Researcher: What are we looking at, and where does the binder sit?

Modeller: The target is a NifU family SUF system FeS assembly protein from Lactobacillaceae, possibly one domain of it. Proteins of this family help build iron-sulfur clusters. The binder is a nanobody, numbered sequentially along its chain. Its site on the target combines the N-terminal stretch from Met1 to Asp4, loops around Ser28 and Cys54, and the segment from Val105 to Arg115. Much of that surface is greasy, with charges at Glu111 and Arg115.

Researcher: Here are the two starting sequences.

Target: MVLDHAQHPHHKGEISQVTQKVTLHNPSCGDDIQVFICVAQNQISEISFEGQGCTISQASASMMTDVLQGNSVSQALSQCEAFFALTMGKAIAENQKEALGDAAVLGSLAEFPMRIKCATLAWHAAKMALEGTLK
Starting nanobody: QVQLVESGGRLVQTGGSLRLSCAASGDTSSIYDMGWFRQAPGKEREFVAAINLSSGSTYYADSVAGRFTISRDNAKNTVALQMNSLKPEDTAIYYCAALVLTERGYFETYWGQGTQVTVSS

The predicted pose of the binder on its target:
């Protein structure tokens, strides 16, 4: 549930072993999201976020950490691309939608473009952090 | 569960001003954002402006920024769109929309029936 993720976020806080950290700001609504990842053996061993923002940006960040945790870097990047496609209103494969878990409910925001920015902010930060781990 | 009624669309001359209004009724406590979209003949519907009903934060499409102003009256569950410096390309059917957080935990958009704005040269 979107409200539950916003009010009781999963994986919020800094992590002790950070491989990459990315901070993004949404100037339209003042959202500010930091994403922290730890990559070990080409997999995300830990992922978390910090920051402030609207209900949608906070819930999406919480959902993002649940989706990406434990995946390989390449799988996590593919999941980010699937999420971007979903929020843009594009069709994605059913297995991609299943892999997005709770985050798939945010696909219904496609009409309100400022909410797409809110929904995707943490995923963009995660993508940038993951890309920073590649050679 | 949300009904939206637009008003105020009419014919105006280039450079003129017009104010649209939208009243929400029904389960209005579930509304997250209210906003305006428009559709010109032969084109896809496009976003114009929105306001978050809790914070009052406003958002505008680039094509209308600086010319249009969205405002709210939470006591009456209404939003208004003040349109200044109107151009022929602003001609469209203007739709009120509400982004609602449903009790099932996902977002839905509700639409009004539209009000015609025509800007003559």

Modeller: Every structure and binding outcome we discuss is computed, not measured, so real binding remains unknown. "The template" means the best design so far, at first the starting nanobody.

Researcher: What happens to binding in the mutant with glycine in place of Tyr32, asparagine in place of Asp33 and aspartate in place of Gly105?

Modeller: It likely goes down, by a large margin, so the template stays. There, binder Tyr32 hydrogen-bonds to the backbone of target Thr55 and contacts Ile56 and Arg115. Asp33 forms a salt bridge with Arg115 and touches Phe112 and Met114, while Gly105 only grazes Met1, Val2 and Val105. The mutant has no reliable modelled pose, so its new contacts can't be read. Losing the charge at 33 and the aromatic ring at 32 may both hurt, but the blame can't be divided.

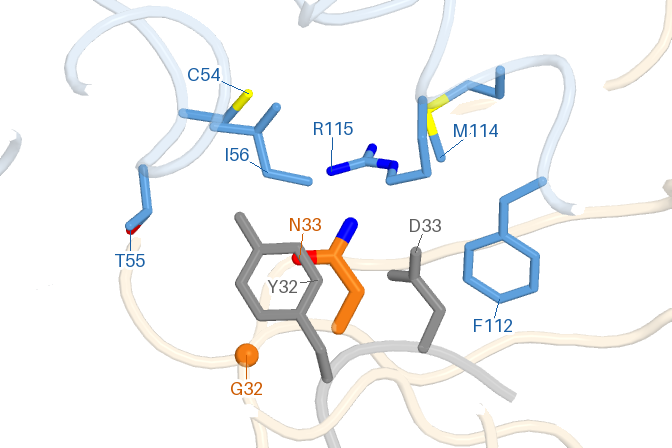
Glycine in place of Tyr32 and asparagine in place of Asp33, with the old side chains gray, the new ones orange, and target residues including Thr55, Phe112, Met114 and Arg115 blue. Only one of the repeated predictions is pictured each time, with dashes for its possible hydrogen bonds; some don't hold up in repeat predictions, and the text doesn't count them.

Researcher: Now phenylalanine in place of Leu99, lysine in place of Gly105 and isoleucine in place of Phe107. Is this set harmful or helpful?

Modeller: Harmful, apparently, and severely; the template is unchanged. Its Leu99 rests against target Leu109 and Phe112. Its Phe107 contacts Ile56 and Leu109, and its backbone hydrogen-bonds to Ser108. The mutant's pose is too uncertain to show what replaces these. Isoleucine is smaller than phenylalanine and may fill the greasy patch less well, but no single substitution can be singled out.

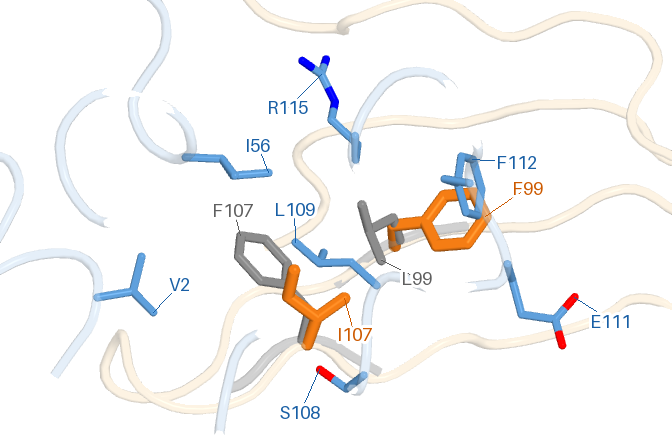
Phenylalanine in place of Leu99 and isoleucine in place of Phe107, laid onto the earlier design's pose, near target Ile56, Ser108, Leu109 and Phe112.

Researcher: Claim: the mutant with asparagine in place of Asp33, leucine in place of Asn52 and arginine in place of Tyr59 is a better binder than the template. Agree or disagree?

Modeller: Disagree; it is predicted to bind far worse, and the template stands. Asn52 merely grazes target Arg115, whereas Tyr59 sits against Cys29 and Met114. Again the pose is unreliable. Asparagine can't supply the negative charge that Asp33 offers Arg115, a plausible part of the loss, though the three substitutions remain entangled.

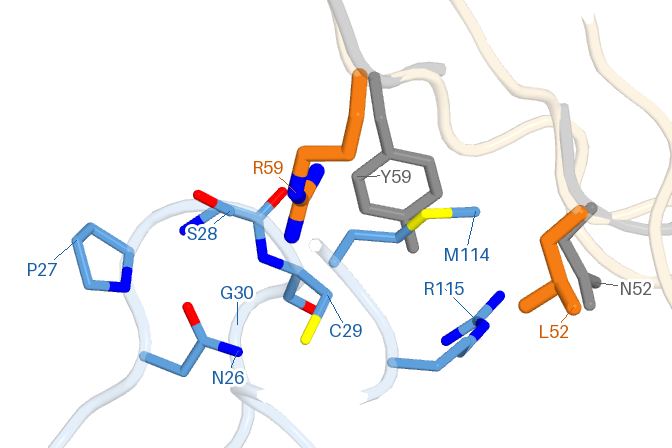
Leucine in place of Asn52 and arginine in place of Tyr59, laid onto the earlier design's pose, near target Ser28, Cys29, Met114 and Arg115.

Researcher: Does tryptophan in place of Tyr59, together with valine in place of Thr109, confer improved recognition of the target?

Modeller: Yes, recognition plainly improves in the predictions, and both substitutions enter the template. Trp59 keeps Cys29 and Met114, adds Arg115, and hydrogen-bonds to the backbone of Ser28. Val109 sits firmly against Glu111 and Phe112, which Thr109 only skims. Tryptophan's larger aromatic surface probably helps, but the two effects aren't separated.

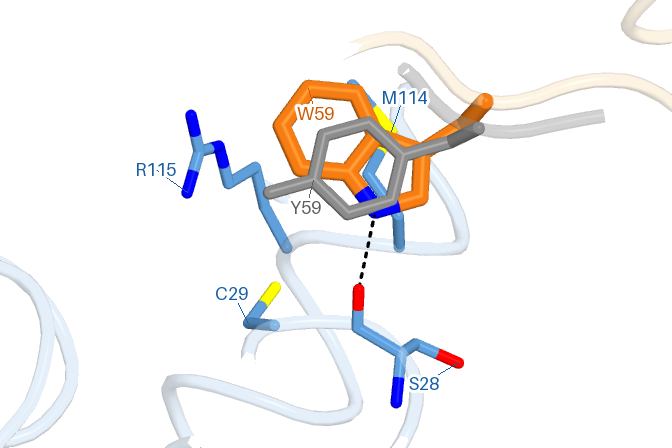
Tryptophan in place of Tyr59, near target Ser28, Cys29, Met114 and Arg115.

Researcher: From that template, what happens to binding with phenylalanine in place of Leu99, glycine in place of Glu108 and threonine in place of Val109?

Modeller: It likely stays put, so the template is kept. Phe99 retains Leu109 and Phe112 and adds Ile56 and Arg115. Gly108 loses a faint touch on Ser108, and Thr109 returns to a light contact with Glu111 and Phe112. Gains at 99 may offset losses at 109, but the set doesn't prove it.

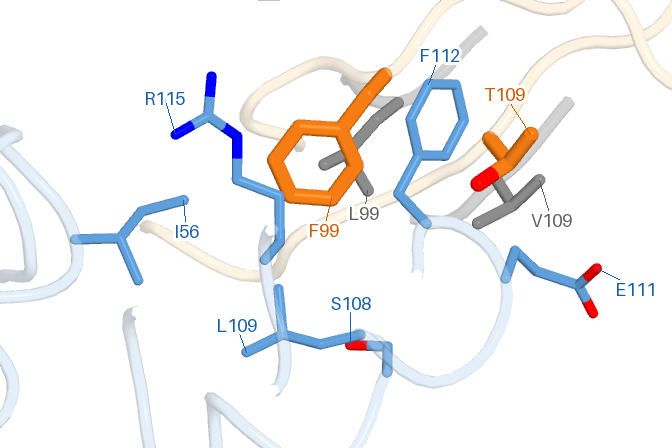
Phenylalanine in place of Leu99 and threonine in place of Val109, near target Ile56, Leu109, Glu111 and Phe112.

Researcher: Threonine in place of Gly105, alone: harmful or helpful?

Modeller: Helpful, apparently, and by a large margin; Thr105 joins the template. Glycine only grazes Met1, Val2 and Val105. Threonine's side chain hydrogen-bonds to the backbone of Met1 and rests against that residue, while its own backbone pairs with Val2's. Neighbouring Arg104 also gains backbone hydrogen bonds to Met1 and Val2. Glycine has no side chain to offer a hydrogen bond, which likely explains part of the gain.

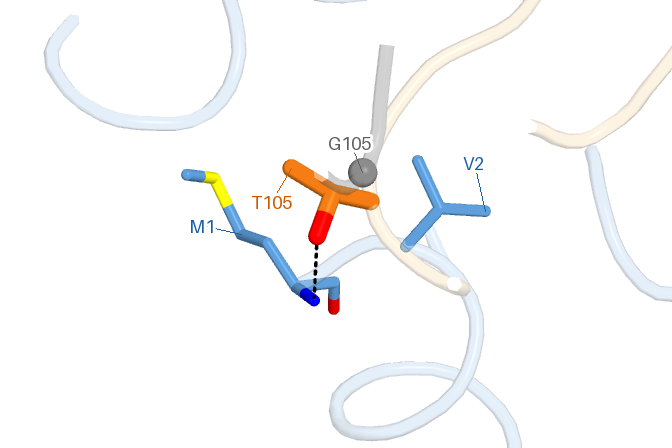
Threonine in place of Gly105, near target Met1 and Val2.

Researcher: Claim: the mutant with valine in place of Met34, tyrosine in place of Trp59 and glycine in place of Thr105 binds better than the template. Agree or disagree?

Modeller: Disagree; it is expected to bind worse, and the template stays. Tyr59 keeps only Met114, losing the Ser28 hydrogen bond and the contacts with Cys29 and Arg115. Gly105 drops back to grazing its neighbours. Val34 lightly touches Phe112, where Met34 has no steady contact. Losing the threonine side chain probably contributes, given its benefit alone.

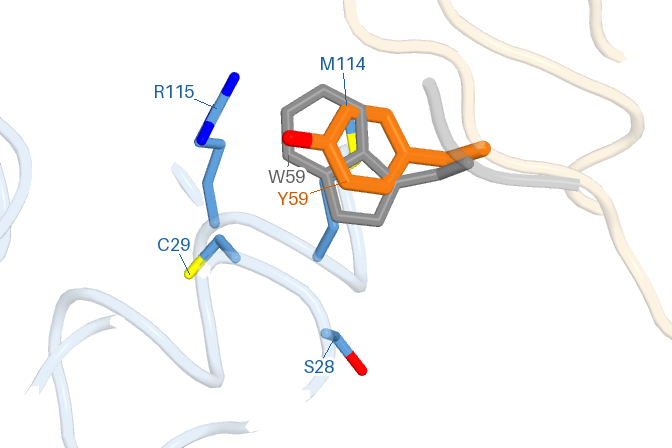
Tyrosine in place of Trp59, near target Ser28, Cys29, Met114 and Arg115.

Researcher: Does tryptophan in place of Leu53, with the same tyrosine in place of Trp59 and glycine in place of Thr105, confer improved recognition?

Modeller: No, recognition worsens in the predictions, and the template holds. Neither Leu53 nor Trp53 makes steady target contact. Tyr59 again keeps only Met114, and Gly105 retains the backbone bond to Val2 but not the threonine's grip on Met1. That shared loss is a likely contributor.

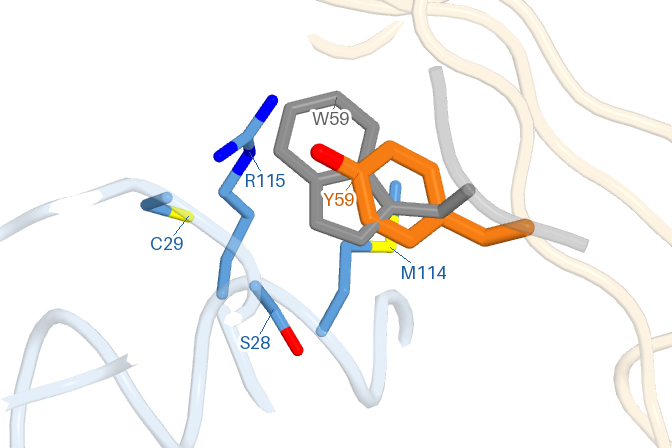
Tyrosine in place of Trp59 in the mutant that also carries tryptophan in place of Leu53, near target Ser28, Cys29, Met114 and Arg115.

Researcher: What happens to binding with valine in place of Met34, arginine in place of Ser57 and arginine in place of Glu103?

Modeller: It likely goes up, plainly, and all three substitutions are carried forward. Ser57 has no steady contact, but Arg57 hydrogen-bonds to the backbone of Ser28 and rests against Cys29. Val34 lightly meets Phe112; position 103 is without steady contact before and after. Arginine's longer, polar side chain offers a likely reason, although the substitutions are not tested apart.

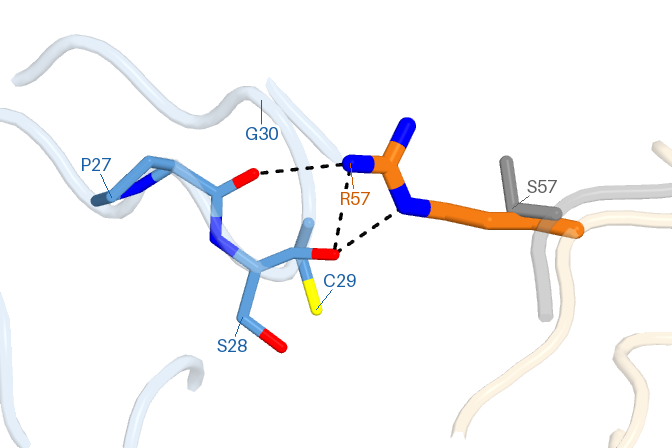
Arginine in place of Ser57, near target Pro27, Ser28, Cys29 and Gly30.

Researcher: Is isoleucine in place of Tyr106, by itself, harmful or helpful?

Modeller: Harmful, apparently, and severely; Tyr106 stays in the template. Tyrosine only brushes Val2 and Val105, and isoleucine loses even that. Nearby, Arg104 gives up a backbone hydrogen bond to Leu3 and its side chain's bond to Gln7. Such light direct contacts don't by themselves explain so large a drop.

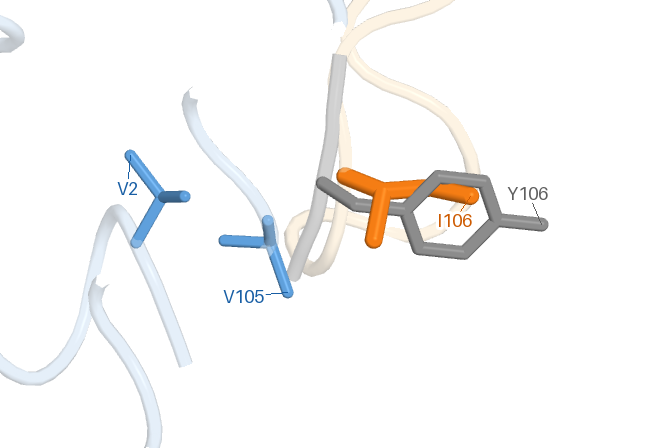
Isoleucine in place of Tyr106, near target Val2 and Val105.

Researcher: Claim: alanine in place of Leu99 plus arginine in place of Tyr106 beats the template. Agree or disagree?

Modeller: Disagree; it is predicted to bind far worse, leaving the template unchanged. Ala99 keeps Phe112 but loses Leu109. Arg106 contacts Val105 yet no longer meets Val2, and Arg104 loses backbone bonds to Met1 and Val2. Alanine's small size may leave the greasy surface less covered, but the pair can't be untangled.

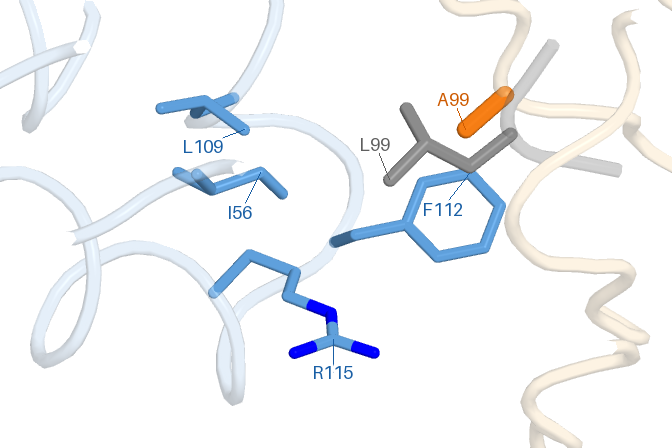
Alanine in place of Leu99, near target Ile56, Leu109, Phe112 and Arg115.

Researcher: Does aspartate in place of Phe107 confer improved recognition?

Modeller: No, recognition worsens greatly in the predictions, so Phe107 remains. Phenylalanine touches Val2, Ile56, Leu106 and Leu109, and its backbone bonds to Ser108. Aspartate keeps only Val2. A charged side chain probably suits this greasy patch poorly.

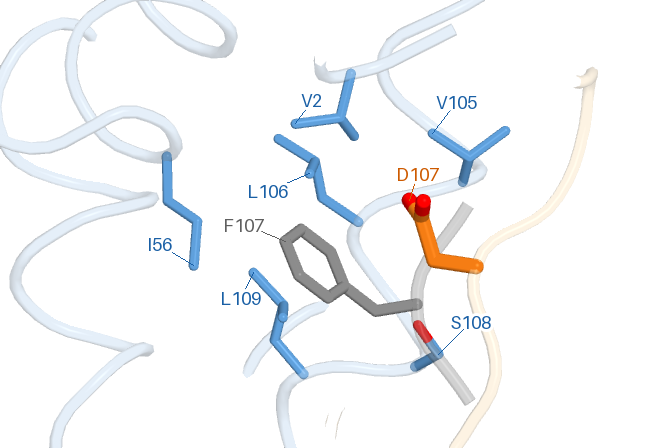
Aspartate in place of Phe107, near target Val2, Ile56, Leu106, Ser108 and Leu109.

Researcher: What happens to binding with glutamate in place of Tyr32 and isoleucine in place of Arg104?

Modeller: It likely goes down, by a large margin; the template survives. Glu32 just skims Arg115, losing Thr55 and Ile56. Arg104 has backbone bonds to Met1, Val2 and Leu3, plus a side-chain bond to Gln7; Ile104 has no steady contact. Isoleucine's side chain can't hydrogen-bond to Gln7, a likely but not isolated cause.

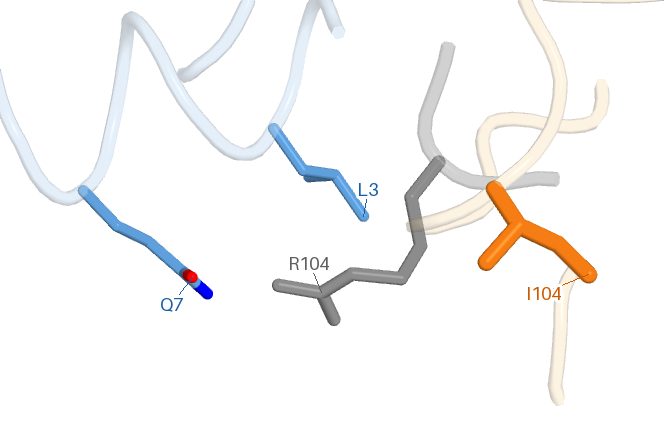
Isoleucine in place of Arg104, near target Leu3 and Gln7.

Researcher: Aspartate in place of Thr105 with lysine in place of Tyr106: harmful or helpful?

Modeller: Harmful, apparently, though not among the largest drops; the template stays. Asp105 actually hydrogen-bonds to the backbone of Met1, Val2 and Leu3, and Lys106 skims Val105. But Arg104 loses its backbone bonds to those same three residues. That trade may cancel the gain, with neither substitution isolated.

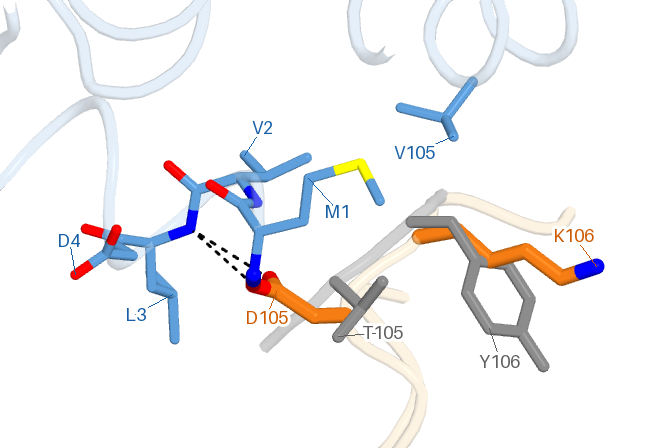
Aspartate in place of Thr105 and lysine in place of Tyr106, near target Met1, Val2, Leu3 and Val105.

Researcher: Claim: methionine in place of Tyr32, isoleucine in place of Leu99 and phenylalanine in place of Tyr106 make a better binder than the template. Agree or disagree?

Modeller: Disagree; it is modelled as far worse, and the template is retained. Phe106 gains broad contact with Val2, Thr55, Ile56, Ala59, Met63 and Leu106. Met32 keeps Ile56 and Arg115 but loses Thr55, and Ile99 loses Leu109. Methionine can't replace tyrosine's hydroxyl hydrogen bond, perhaps part of the cost. The contacts don't fully explain the fall.

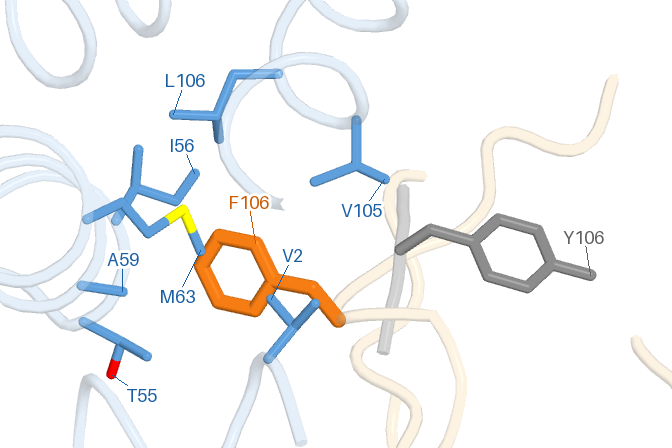
Phenylalanine in place of Tyr106, near target Val2, Thr55, Ile56, Ala59, Met63 and Leu106.

Researcher: Does glutamine in place of Asp33, alone, confer improved recognition?

Modeller: No, recognition worsens severely in the predictions, and Asp33 stays. It bridges to Arg115 and touches Phe112 and Met114; with glutamine, no dependable pose emerges. Glutamine is polar but uncharged, so the lost salt bridge is a likely reason.

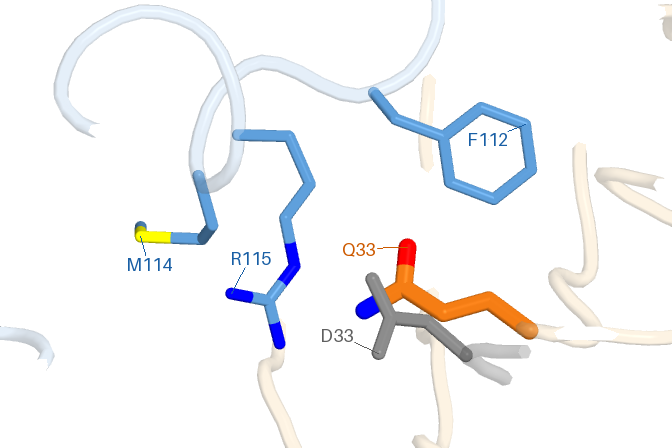
Glutamine in place of Asp33, near target Phe112, Met114 and Arg115.

Researcher: And what happens to binding with leucine alone in place of Tyr32?

Modeller: It likely goes down, plainly rather than drastically, so the template keeps Tyr32. Leucine makes no steady contact, losing Thr55, Ile56 and Arg115, and Thr105 loses its backbone bond to Val2. Leucine is greasy but can't hydrogen-bond through its side chain, which probably matters here.

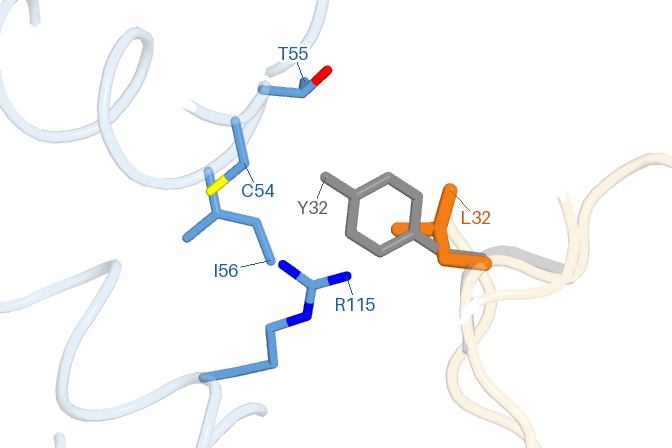
Leucine in place of Tyr32, near target Cys54, Thr55, Ile56 and Arg115.

Researcher: So which design finishes best?

Modeller: The template formed with Val34, Arg57 and Arg103, which also carries Trp59, Thr105 and Val109. It is predicted to bind far better than the starting nanobody.

Final nanobody: QVQLVESGGRLVQTGGSLRLSCAASGDTSSIYDVGWFRQAPGKEREFVAAINLSSGRTWYADSVAGRFTISRDNAKNTVALQMNSLKPEDTAIYYCAALVLTRRTYFEVYWGQGTQVTVSS

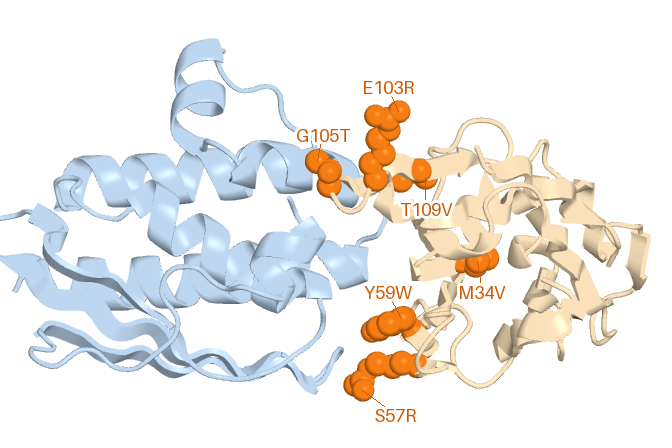
The whole final complex, with the target pale blue, the binder pale orange, and the side chains that differ from the start shown as orange spheres.

Researcher: What does this target want from a binder?

Modeller: The predictions favor a negative charge at Asp33 facing target Arg115; glutamine alone fails badly, and asparagine appears only in failing sets. They favor Tyr32, which combines an aromatic ring with a hydrogen bond to Thr55; leucine alone is worse.

At 105, threonine is the clearest gain, gripping the target's N-terminus. Keep Arg104 beside it, though its replacement is tested only in company. Position 107 wants a large greasy side chain, and aspartate there is one to avoid. Keep Tyr106 too: isoleucine alone is very costly, for reasons the contacts leave unclear.

Trp59 and Arg57 look useful around Ser28 and Cys29, but neither is proven alone. Leucine serves at 99; phenylalanine appears in one neutral set and one failing set. Valine at 109 is reasonable, with its own value unsettled. In the framework, Arg45 pairs with Glu111, while Phe37, Phe47 and Trp111 cover nearby surface. Those four are never varied, so keeping them is the cautious choice.